# Minibinder replacements against a Tindallia anti-sigma factor antagonist

The target was an anti-sigma factor antagonist from Tindallia, possibly a single domain of it.

Target sequence: MNYEIQNGVLTFKFQYNPTASNINEFLKYMYQIIDTKEIYDEVVMDFSEVQYVDSTGITFLIGIYRYLSKMKKSFRIINARKEIVDLFEIVNMTNLFQVNY

Starting binder: MSFLERHRERYKSVMAEFQAEIDALPLGSPEDREKLDEMEETAFSLAAEALSVDPDFAKKFGGSISALVKAQIEYFRERRAAAQ

In silico complex, binder last:
């Protein structure tokens, strides 16, 4: 997983599907970056290489969203495949944060 | 309008009605908790209906949808608890 910060936006690019098999690696790394970097107002998750998210990955993503909300920072997902966008739209989760193609 | 778009609008509408009913209830009352339980059951039922029309999507994402419903309802429960 790579990250960059540009124009107040902290972007994480997922190189693996967010799943139970790899969640611990993502979780620790992402929280460390979120907590140690100071100059950003928004976190963006780049899903351009993501084909699938399991129930554990969902729980992780929602956990990040809630943590960022407490810090008054926004959260969104970009470059998501249609199936991934549909996944969040079926339960109107996009009312809480954007999930974009 | 596709089936998924119609389902999403129905889901949104039904959940908004539950939210309005819950907002009118005394915080932490048995009625509050009962209505939140009904909302959760209804959310899972609507999600199951949506999955029933697309077996390939249901096979791939059924667990993920269940996790999303559960997280959404937990968020509402936590918001209610924090307002007490």
């Amino acid at each position: 997983m790579n990250y960059e910060i540009q124009n107040g936006v902290l972007t994480f690019k997922f190189q693996y599907n967010p799943t139970a098999s790899n969640i611990n690696e993502f979780l620790k790394y992402m929280y460390q970056i979120i907590d140690t970097k100071e100059i950003y107002d928004e976190v963006v998750m780049d899903f351009s290489e993501v084909q699938y998210v399991d129930s554990t990955g969902i729980t992780f993503l929602i956990g990040i969203y809630r943590y960022l909300s407490k810090m008054k920072k926004s959260f969104r997902i970009i470059n998501a495949r249609k199936e991934i966008v549909d996944l969040f739209e079926i339960v109107n989760m996009t009312n809480l944060f954007q999930v974009n193609y | 309008m596709s089936f998924l778009e119609r389902h999403r609008e129905r889901y949104k509408s039904v959940m908004a009605e539950f939210q309005a009913e819950i907002d009118a209830l005394p915080l932490g009352s048995p009625e509050d908790r009962e209505k939140l339980d009904e909302m959760e059951e209804t959310a899972f039922s609507l999600a199951a209906e949506a999955l029933s029309v697309d077996p390939d999507f249901a096979k791939k994402f059924g667990g993920s949808i269940s996790a999303l419903v559960k997280a959404q309802i937990e968020y509402f429960r936590e918001r209610r608890a924090a307002a007490q």

All structures, and the effect of every replacement, were inferred from computer predictions rather than measured.

## Step 1

With p.Phe61Val/p.Glu74Ala/p.Glu78Arg, the binder was predicted to bind far more weakly than the start, which remained the working design. No reliable complex emerged. Binder Phe61 had packed against target Tyr52, Glu83, Ile84 and Leu87, while Glu78 had formed a salt bridge with target Arg66. Shrinking the former or reversing the latter's charge could each have hurt.

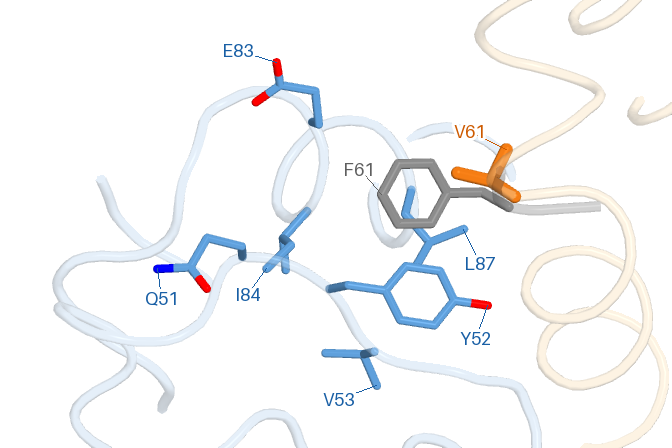
Binder p.Phe61Val (old side chain gray, new orange) beside target Tyr52, Glu83, Ile84 and Leu87 (blue). The close-ups each come from a single predicted structure, whose polar contacts are dashed; the text follows the consensus of the predictions, so the two can differ.

## Step 2

The p.Phe61Tyr/p.Ala67Ile/p.Ala81Glu variant was predicted to bind more tightly and became the working design. Binder Tyr61 kept most of the ring's packing and added a hydrogen bond to target Glu83. Ile67 put a larger hydrophobic group against target Ser55 and Ile58, while binder position 81 made no lasting contact. The new hydroxyl plausibly helped, though it was not tested alone.

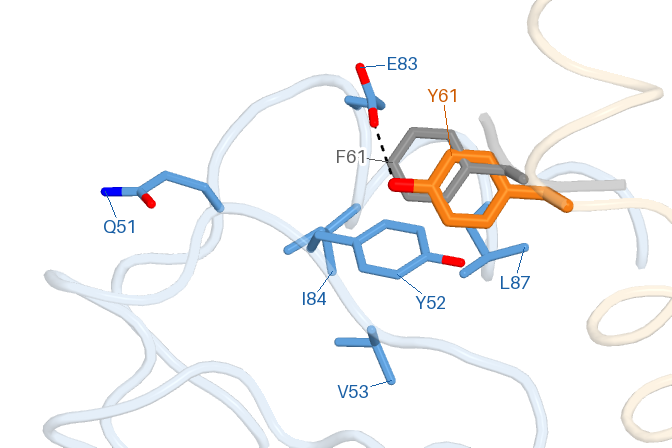
Binder p.Phe61Tyr with target Tyr52, Glu83, Ile84 and Leu87.

## Step 3

After p.Lys12Glu/p.Tyr61Phe/p.Leu68Phe, predicted binding was much weaker, and the binder could not be placed with confidence. Its Leu68 had sat among target Ile58, Ile62, Leu87, Phe88, Val91 and Met93, a hydrophobic pocket that may suit a rigid ring poorly. The hydroxyl that bonded to target Glu83 was also gone.

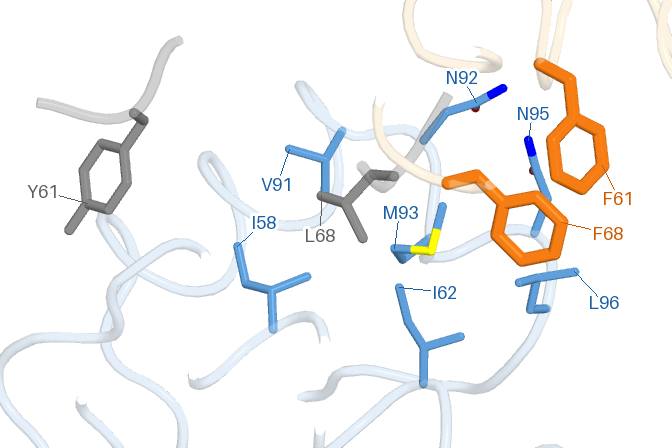
Binder p.Leu68Phe/p.Tyr61Phe with target Ile58, Ile62, Val91 and Met93.

## Step 4

The pair p.Tyr11Val/p.Gln72Trp was predicted to bind more weakly than the working design. Binder Gln72 had hydrogen-bonded to the backbone of target Val91 and Asn92; tryptophan instead lay against target Met93 and Leu96. Binder Val11 reached target Asn92 but not Val91. The new packing apparently did not repay these losses.

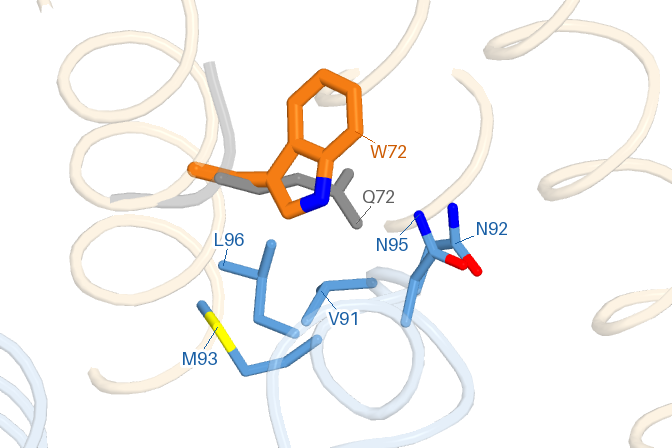
Binder p.Gln72Trp near target Val91, Asn92, Met93 and Leu96.

## Step 5

Introducing p.Arg8Thr/p.Phe57Leu weakened predicted binding. Binder Arg8 had formed a salt bridge with target Glu89, which short, neutral threonine could not reproduce. Phe57 had covered target Leu87 and Ile90, whereas leucine only grazed Ile90. Either loss could have been responsible.

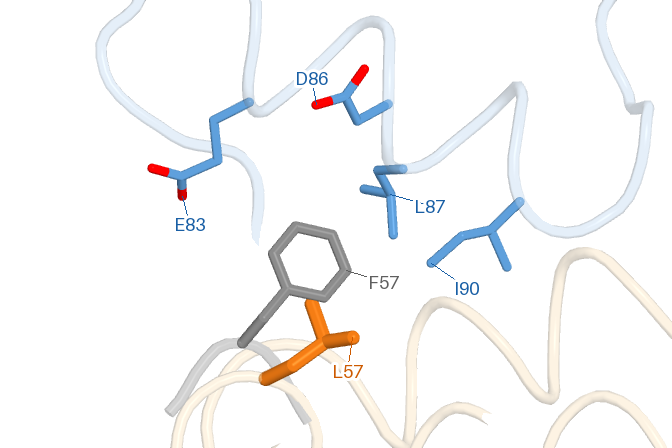
Binder p.Phe57Leu beside target Asp86, Leu87 and Ile90.

## Step 6

A binder carrying p.Phe57Pro/p.Glu74Gly/p.Tyr75Lys was predicted to bind far more weakly, with no dependable bound arrangement. Proline and glycine both tend to destabilize helices, and both fell in the binder's third helix, its main contact surface. The aromatic rings that had met target Leu87, Ile90 and Leu96 were removed as well.

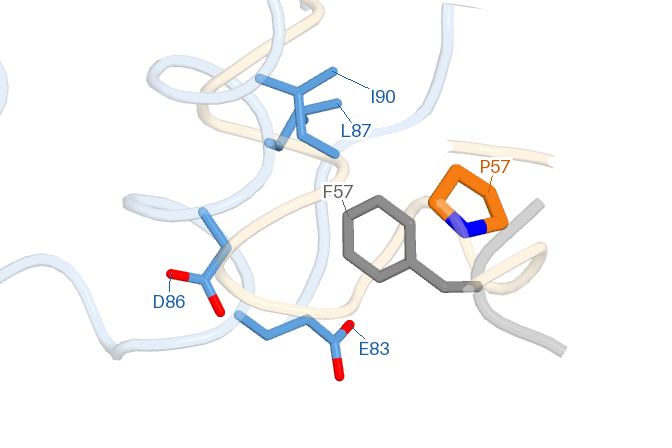
Binder p.Phe57Pro, overlaid on the earlier design's pose, with target Asp86, Leu87 and Ile90.

## Step 7

For p.Lys60Leu/p.Tyr61Trp, the prediction was much weaker binding. Binder Lys60 had rested on target Tyr52 and paired with Glu83's negative charge; leucine did neither. Binder Trp61 retained the tyrosine's partners, including a hydrogen bond to target Glu83. Its bulk may nevertheless have disturbed the fit, since binder Phe57 lost contact with target Leu87.

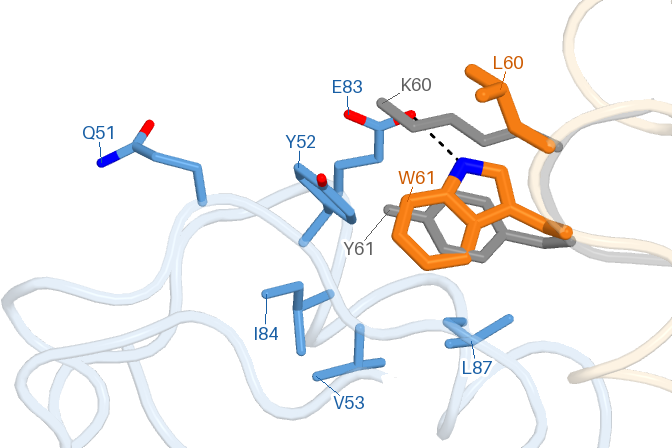
Binder p.Tyr61Trp/p.Lys60Leu with target Tyr52, Val53, Glu83 and Leu87.

## Step 8

The combination p.His7Asn/p.Tyr61Phe/p.Val69Phe was predicted to bind far more weakly. Binder Asn7 lost the histidine's packing and backbone hydrogen bond at target Ile90. Phe61 gave up target Tyr52 and the hydrogen bond to Glu83. Binder Phe69 still touched target Val91, but Tyr11 lost its contacts with target Val91 and Asn92, perhaps through crowding.

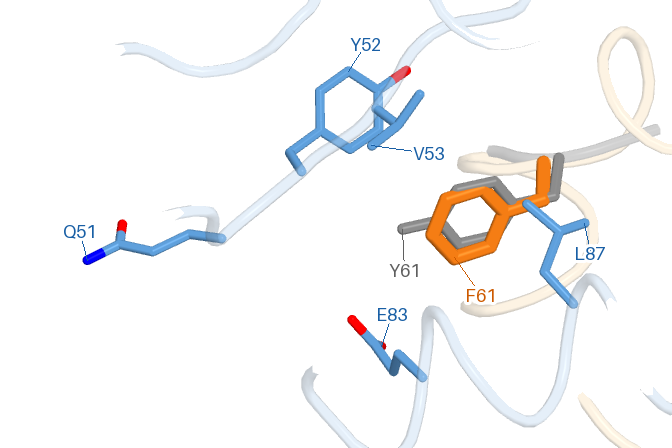
Binder p.Tyr61Phe beside target Tyr52, Glu83 and Leu87.

## Step 9

With p.Leu68Phe/p.Phe76Leu, predicted binding weakened sharply. Binder Phe68 met the same pocket residues as leucine, and Phe76 had only brushed target Asn95. Binder Gln72 exchanged its bond to target Asn92 for packing on Met93. These modest shifts did not explain so large a drop; a strained fit of the new ring was one possibility.

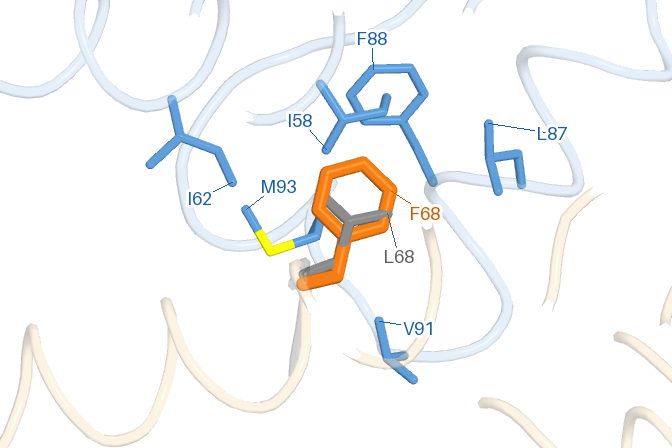
Binder p.Leu68Phe among target Ile58, Ile62, Leu87, Phe88, Val91 and Met93.

## Step 10

The p.Lys12Arg/p.Ser64Gln/p.Leu68Gln variant was predicted to bind much more weakly and gave no trustworthy complex. Binder Ser64 had sat against target Leu87 and hydrogen-bonded to the backbone of Ser55, probably leaving little room for glutamine. At binder position 68, burying a polar amide in the hydrophobic pocket would also be costly.

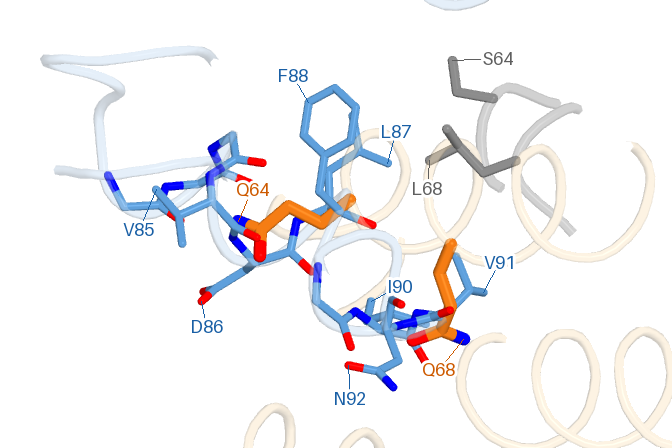
Binder p.Leu68Gln/p.Ser64Gln, overlaid on the earlier design's pose, with target Lys82 through Asn92.

## Step 11

Predicted binding was far weaker after p.Ala47Leu/p.Ser64Tyr, and the binder's placement was uncertain. Both replacements enlarged small side chains. Tyrosine probably could not fit where binder Ser64 approached the target backbone, although leucine in the second helix might also have crowded target Ile90 and Val91.

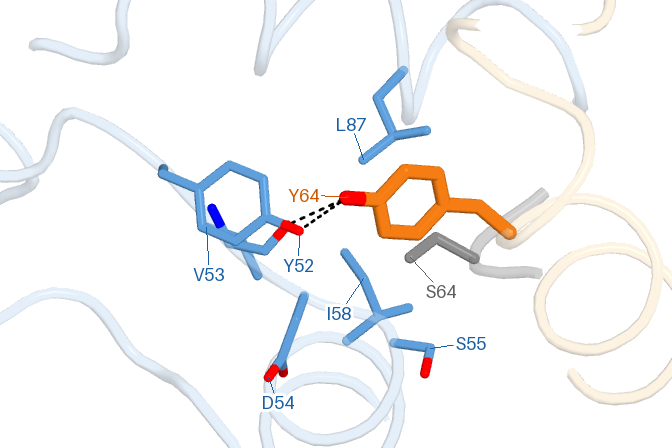
Binder p.Ser64Tyr near target Val53, Ser55, Ile58 and Leu87.

## Step 12

The set p.Arg8Thr/p.Lys12Arg/p.Phe57Leu was predicted to bind more weakly than the working design. As in step 5, the salt bridge to target Glu89 and the ring's packing on target Leu87 and Ile90 disappeared. Binder Arg12, the only difference from that step, lay against target Asn92 as lysine had and brought no rescue.

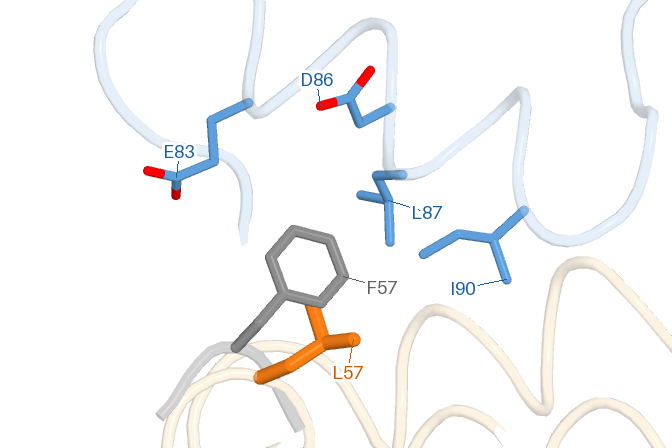
Binder p.Phe57Leu with target Glu83, Asp86, Leu87 and Ile90.

## Step 13

On its own, p.Lys60Ile weakened predicted binding. Isoleucine kept neither the packing on target Tyr52 nor the salt bridge to Glu83. This isolated the value of binder Lys60, probably because its long chain could lie along an aromatic ring while delivering a positive charge to the nearby acid.

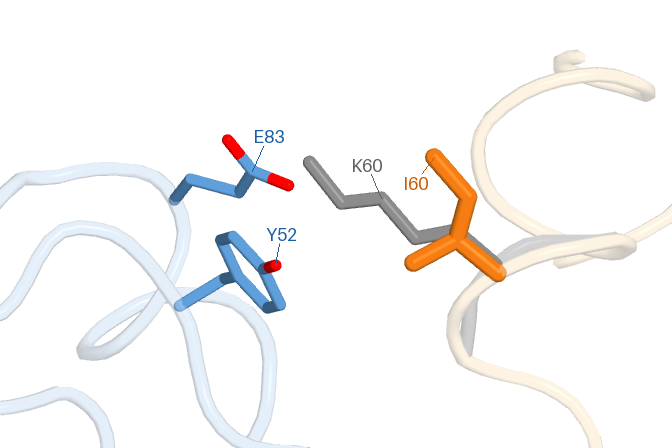
Binder p.Lys60Ile beside target Tyr52 and Glu83.

## Step 14

With p.Gly63Pro/p.Ile65Val, the binder was predicted to bind more tightly, and both replacements were carried forward. Binder Val65 kept target Ile90 but released Leu87, while Ser64 gained packing on target Ile58. Pro63, like glycine, only skimmed target Ser55. The contacts offered no clear explanation, though a stiffer backbone or smaller side chain may have seated the helix better.

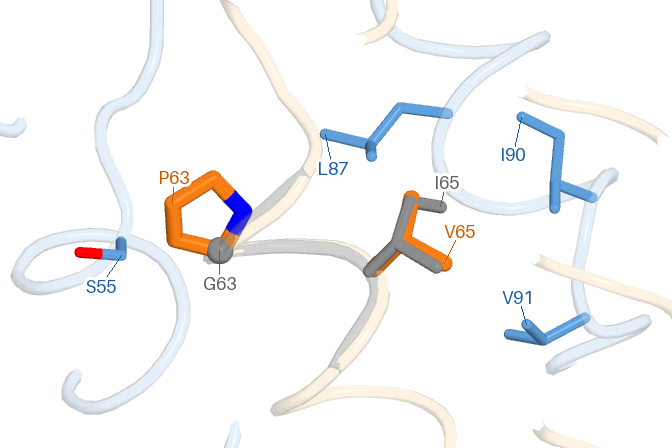
Binder p.Ile65Val/p.Gly63Pro with target Ser55, Leu87, Ile90 and Val91.

## Step 15

The p.His7Leu/p.Ile67His/p.Glu74Lys variant was predicted to bind far more weakly than the new working design. Binder Leu7 lost the histidine's hold on target Ile90. His67 gained a hydrogen bond to target Thr59 but stopped packing on Ile58. Binder Lys74 put a positive charge near target Arg66, where repulsion probably added to the cost.

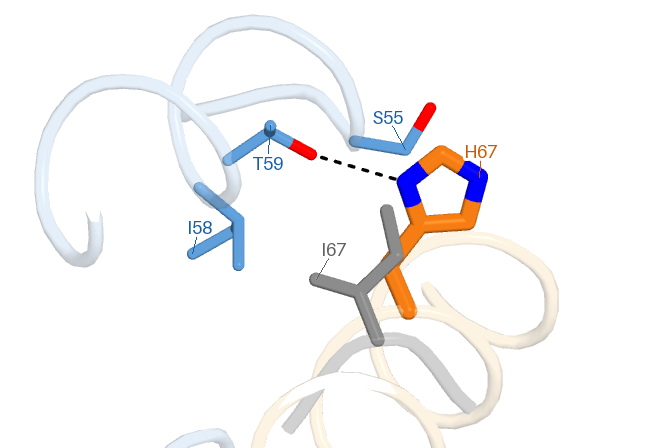
Binder p.Ile67His near target Ser55, Ile58 and Thr59.

## Step 16

The single replacement p.Tyr75Ile tightened predicted binding and joined the working design. Tyrosine had rested on target Asn95 and Leu96; isoleucine packed against target Tyr65, Arg66 and Leu96. Binder Arg79 gained a hydrogen bond to target Tyr65, and binder Ala50 and Leu51 closed onto target Ile90. The compact side chain seemingly allowed a better overall fit, despite losses that included binder Gln72's bond to target Asn92.

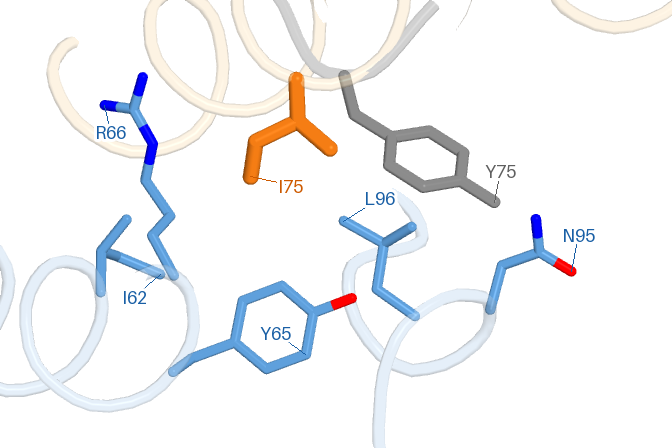
Binder p.Tyr75Ile among target Tyr65, Arg66, Asn95 and Leu96.

## Step 17

After p.Leu4Asn/p.Leu51His/p.Gln72Lys, the binder was predicted to bind more weakly. Its Lys72 added hydrogen bonds to target Asn92 and Asn95 and packing on Met93 and Leu96. However, binder Asn4 lost target Asp86, and His51 set a more polar group against target Ile90. Those changes, or partial burial of the lysine's charge, may have outweighed the gains.

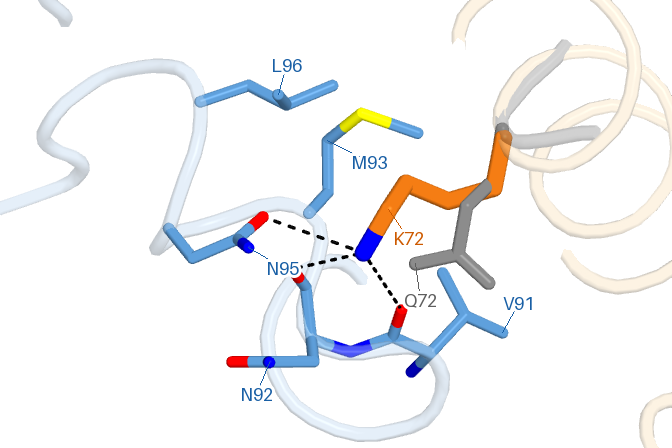
Binder p.Gln72Lys with target Val91, Asn92, Met93, Asn95 and Leu96.

## Step 18

By itself, p.Val65Tyr made predicted binding far weaker, so valine stayed. The tyrosine reached target Val91 as well as Ile90, but binder His7 lost its bond to the Ile90 backbone. Binder Lys12 and Ala50 also parted from target Asn92 and Ile90, respectively. The large ring probably wedged the neighboring helices away from the target.

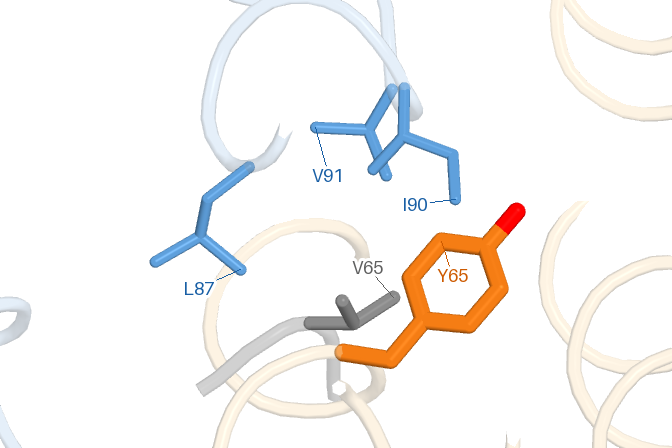
Binder p.Val65Tyr beside target Leu87, Ile90 and Val91.

## The final design and what the predictions favored

The best design came from step 16. It carried p.Phe61Tyr/p.Gly63Pro/p.Ile65Val/p.Ala67Ile/p.Tyr75Ile/p.Ala81Glu and was predicted to bind far more tightly than the start, with a confidently modelled interface.

Final binder: MSFLERHRERYKSVMAEFQAEIDALPLGSPEDREKLDEMEETAFSLAAEALSVDPDFAKKYGPSVSILVKAQIEIFRERREAAQ

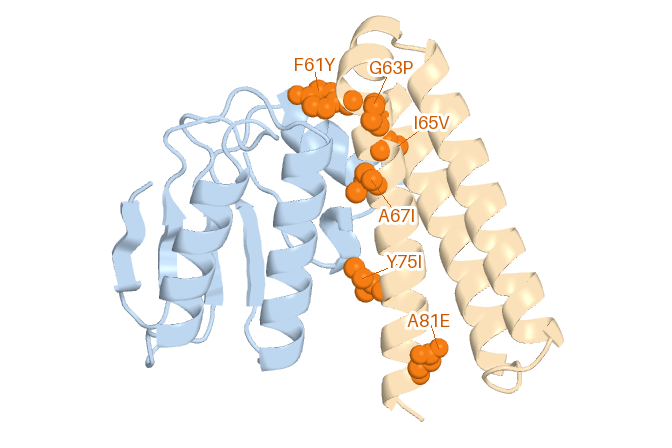
The final complex, with the target pale blue, the binder pale orange and side chains that differ from the start as orange spheres.

The predictions favored a helix presenting moderately sized aliphatic side chains to the target's hydrophobic surface. Binder Leu68 filled the central pocket, while Val65, Ile67 and Val69 met target Ile90, Ile58 and Val91, respectively. Isoleucine outperformed tyrosine at binder position 75. Aromatic rings suited positions 11, 57 and 61, with Tyr61 also donating a hydrogen bond to target Glu83.

Around this core, the favored designs kept complementary charges: binder Lys60 with target Glu83, binder Arg8 with target Glu89, and binder Glu78 with target Arg66. Binder His7, Gln72 and the small Ser64 hydrogen-bonded to the target backbone. Evidence was clearest at binder positions 60, 65 and 75, which were changed singly; the other preferences were inferred from grouped replacements.

The predictions argued against tyrosine at binder position 65 and against trading Lys60 for a hydrophobic residue. Less directly, they disfavored bulk at position 64, aromatic or polar residues at 68, positive charge facing target Arg66, and giving up the contacts of binder His7.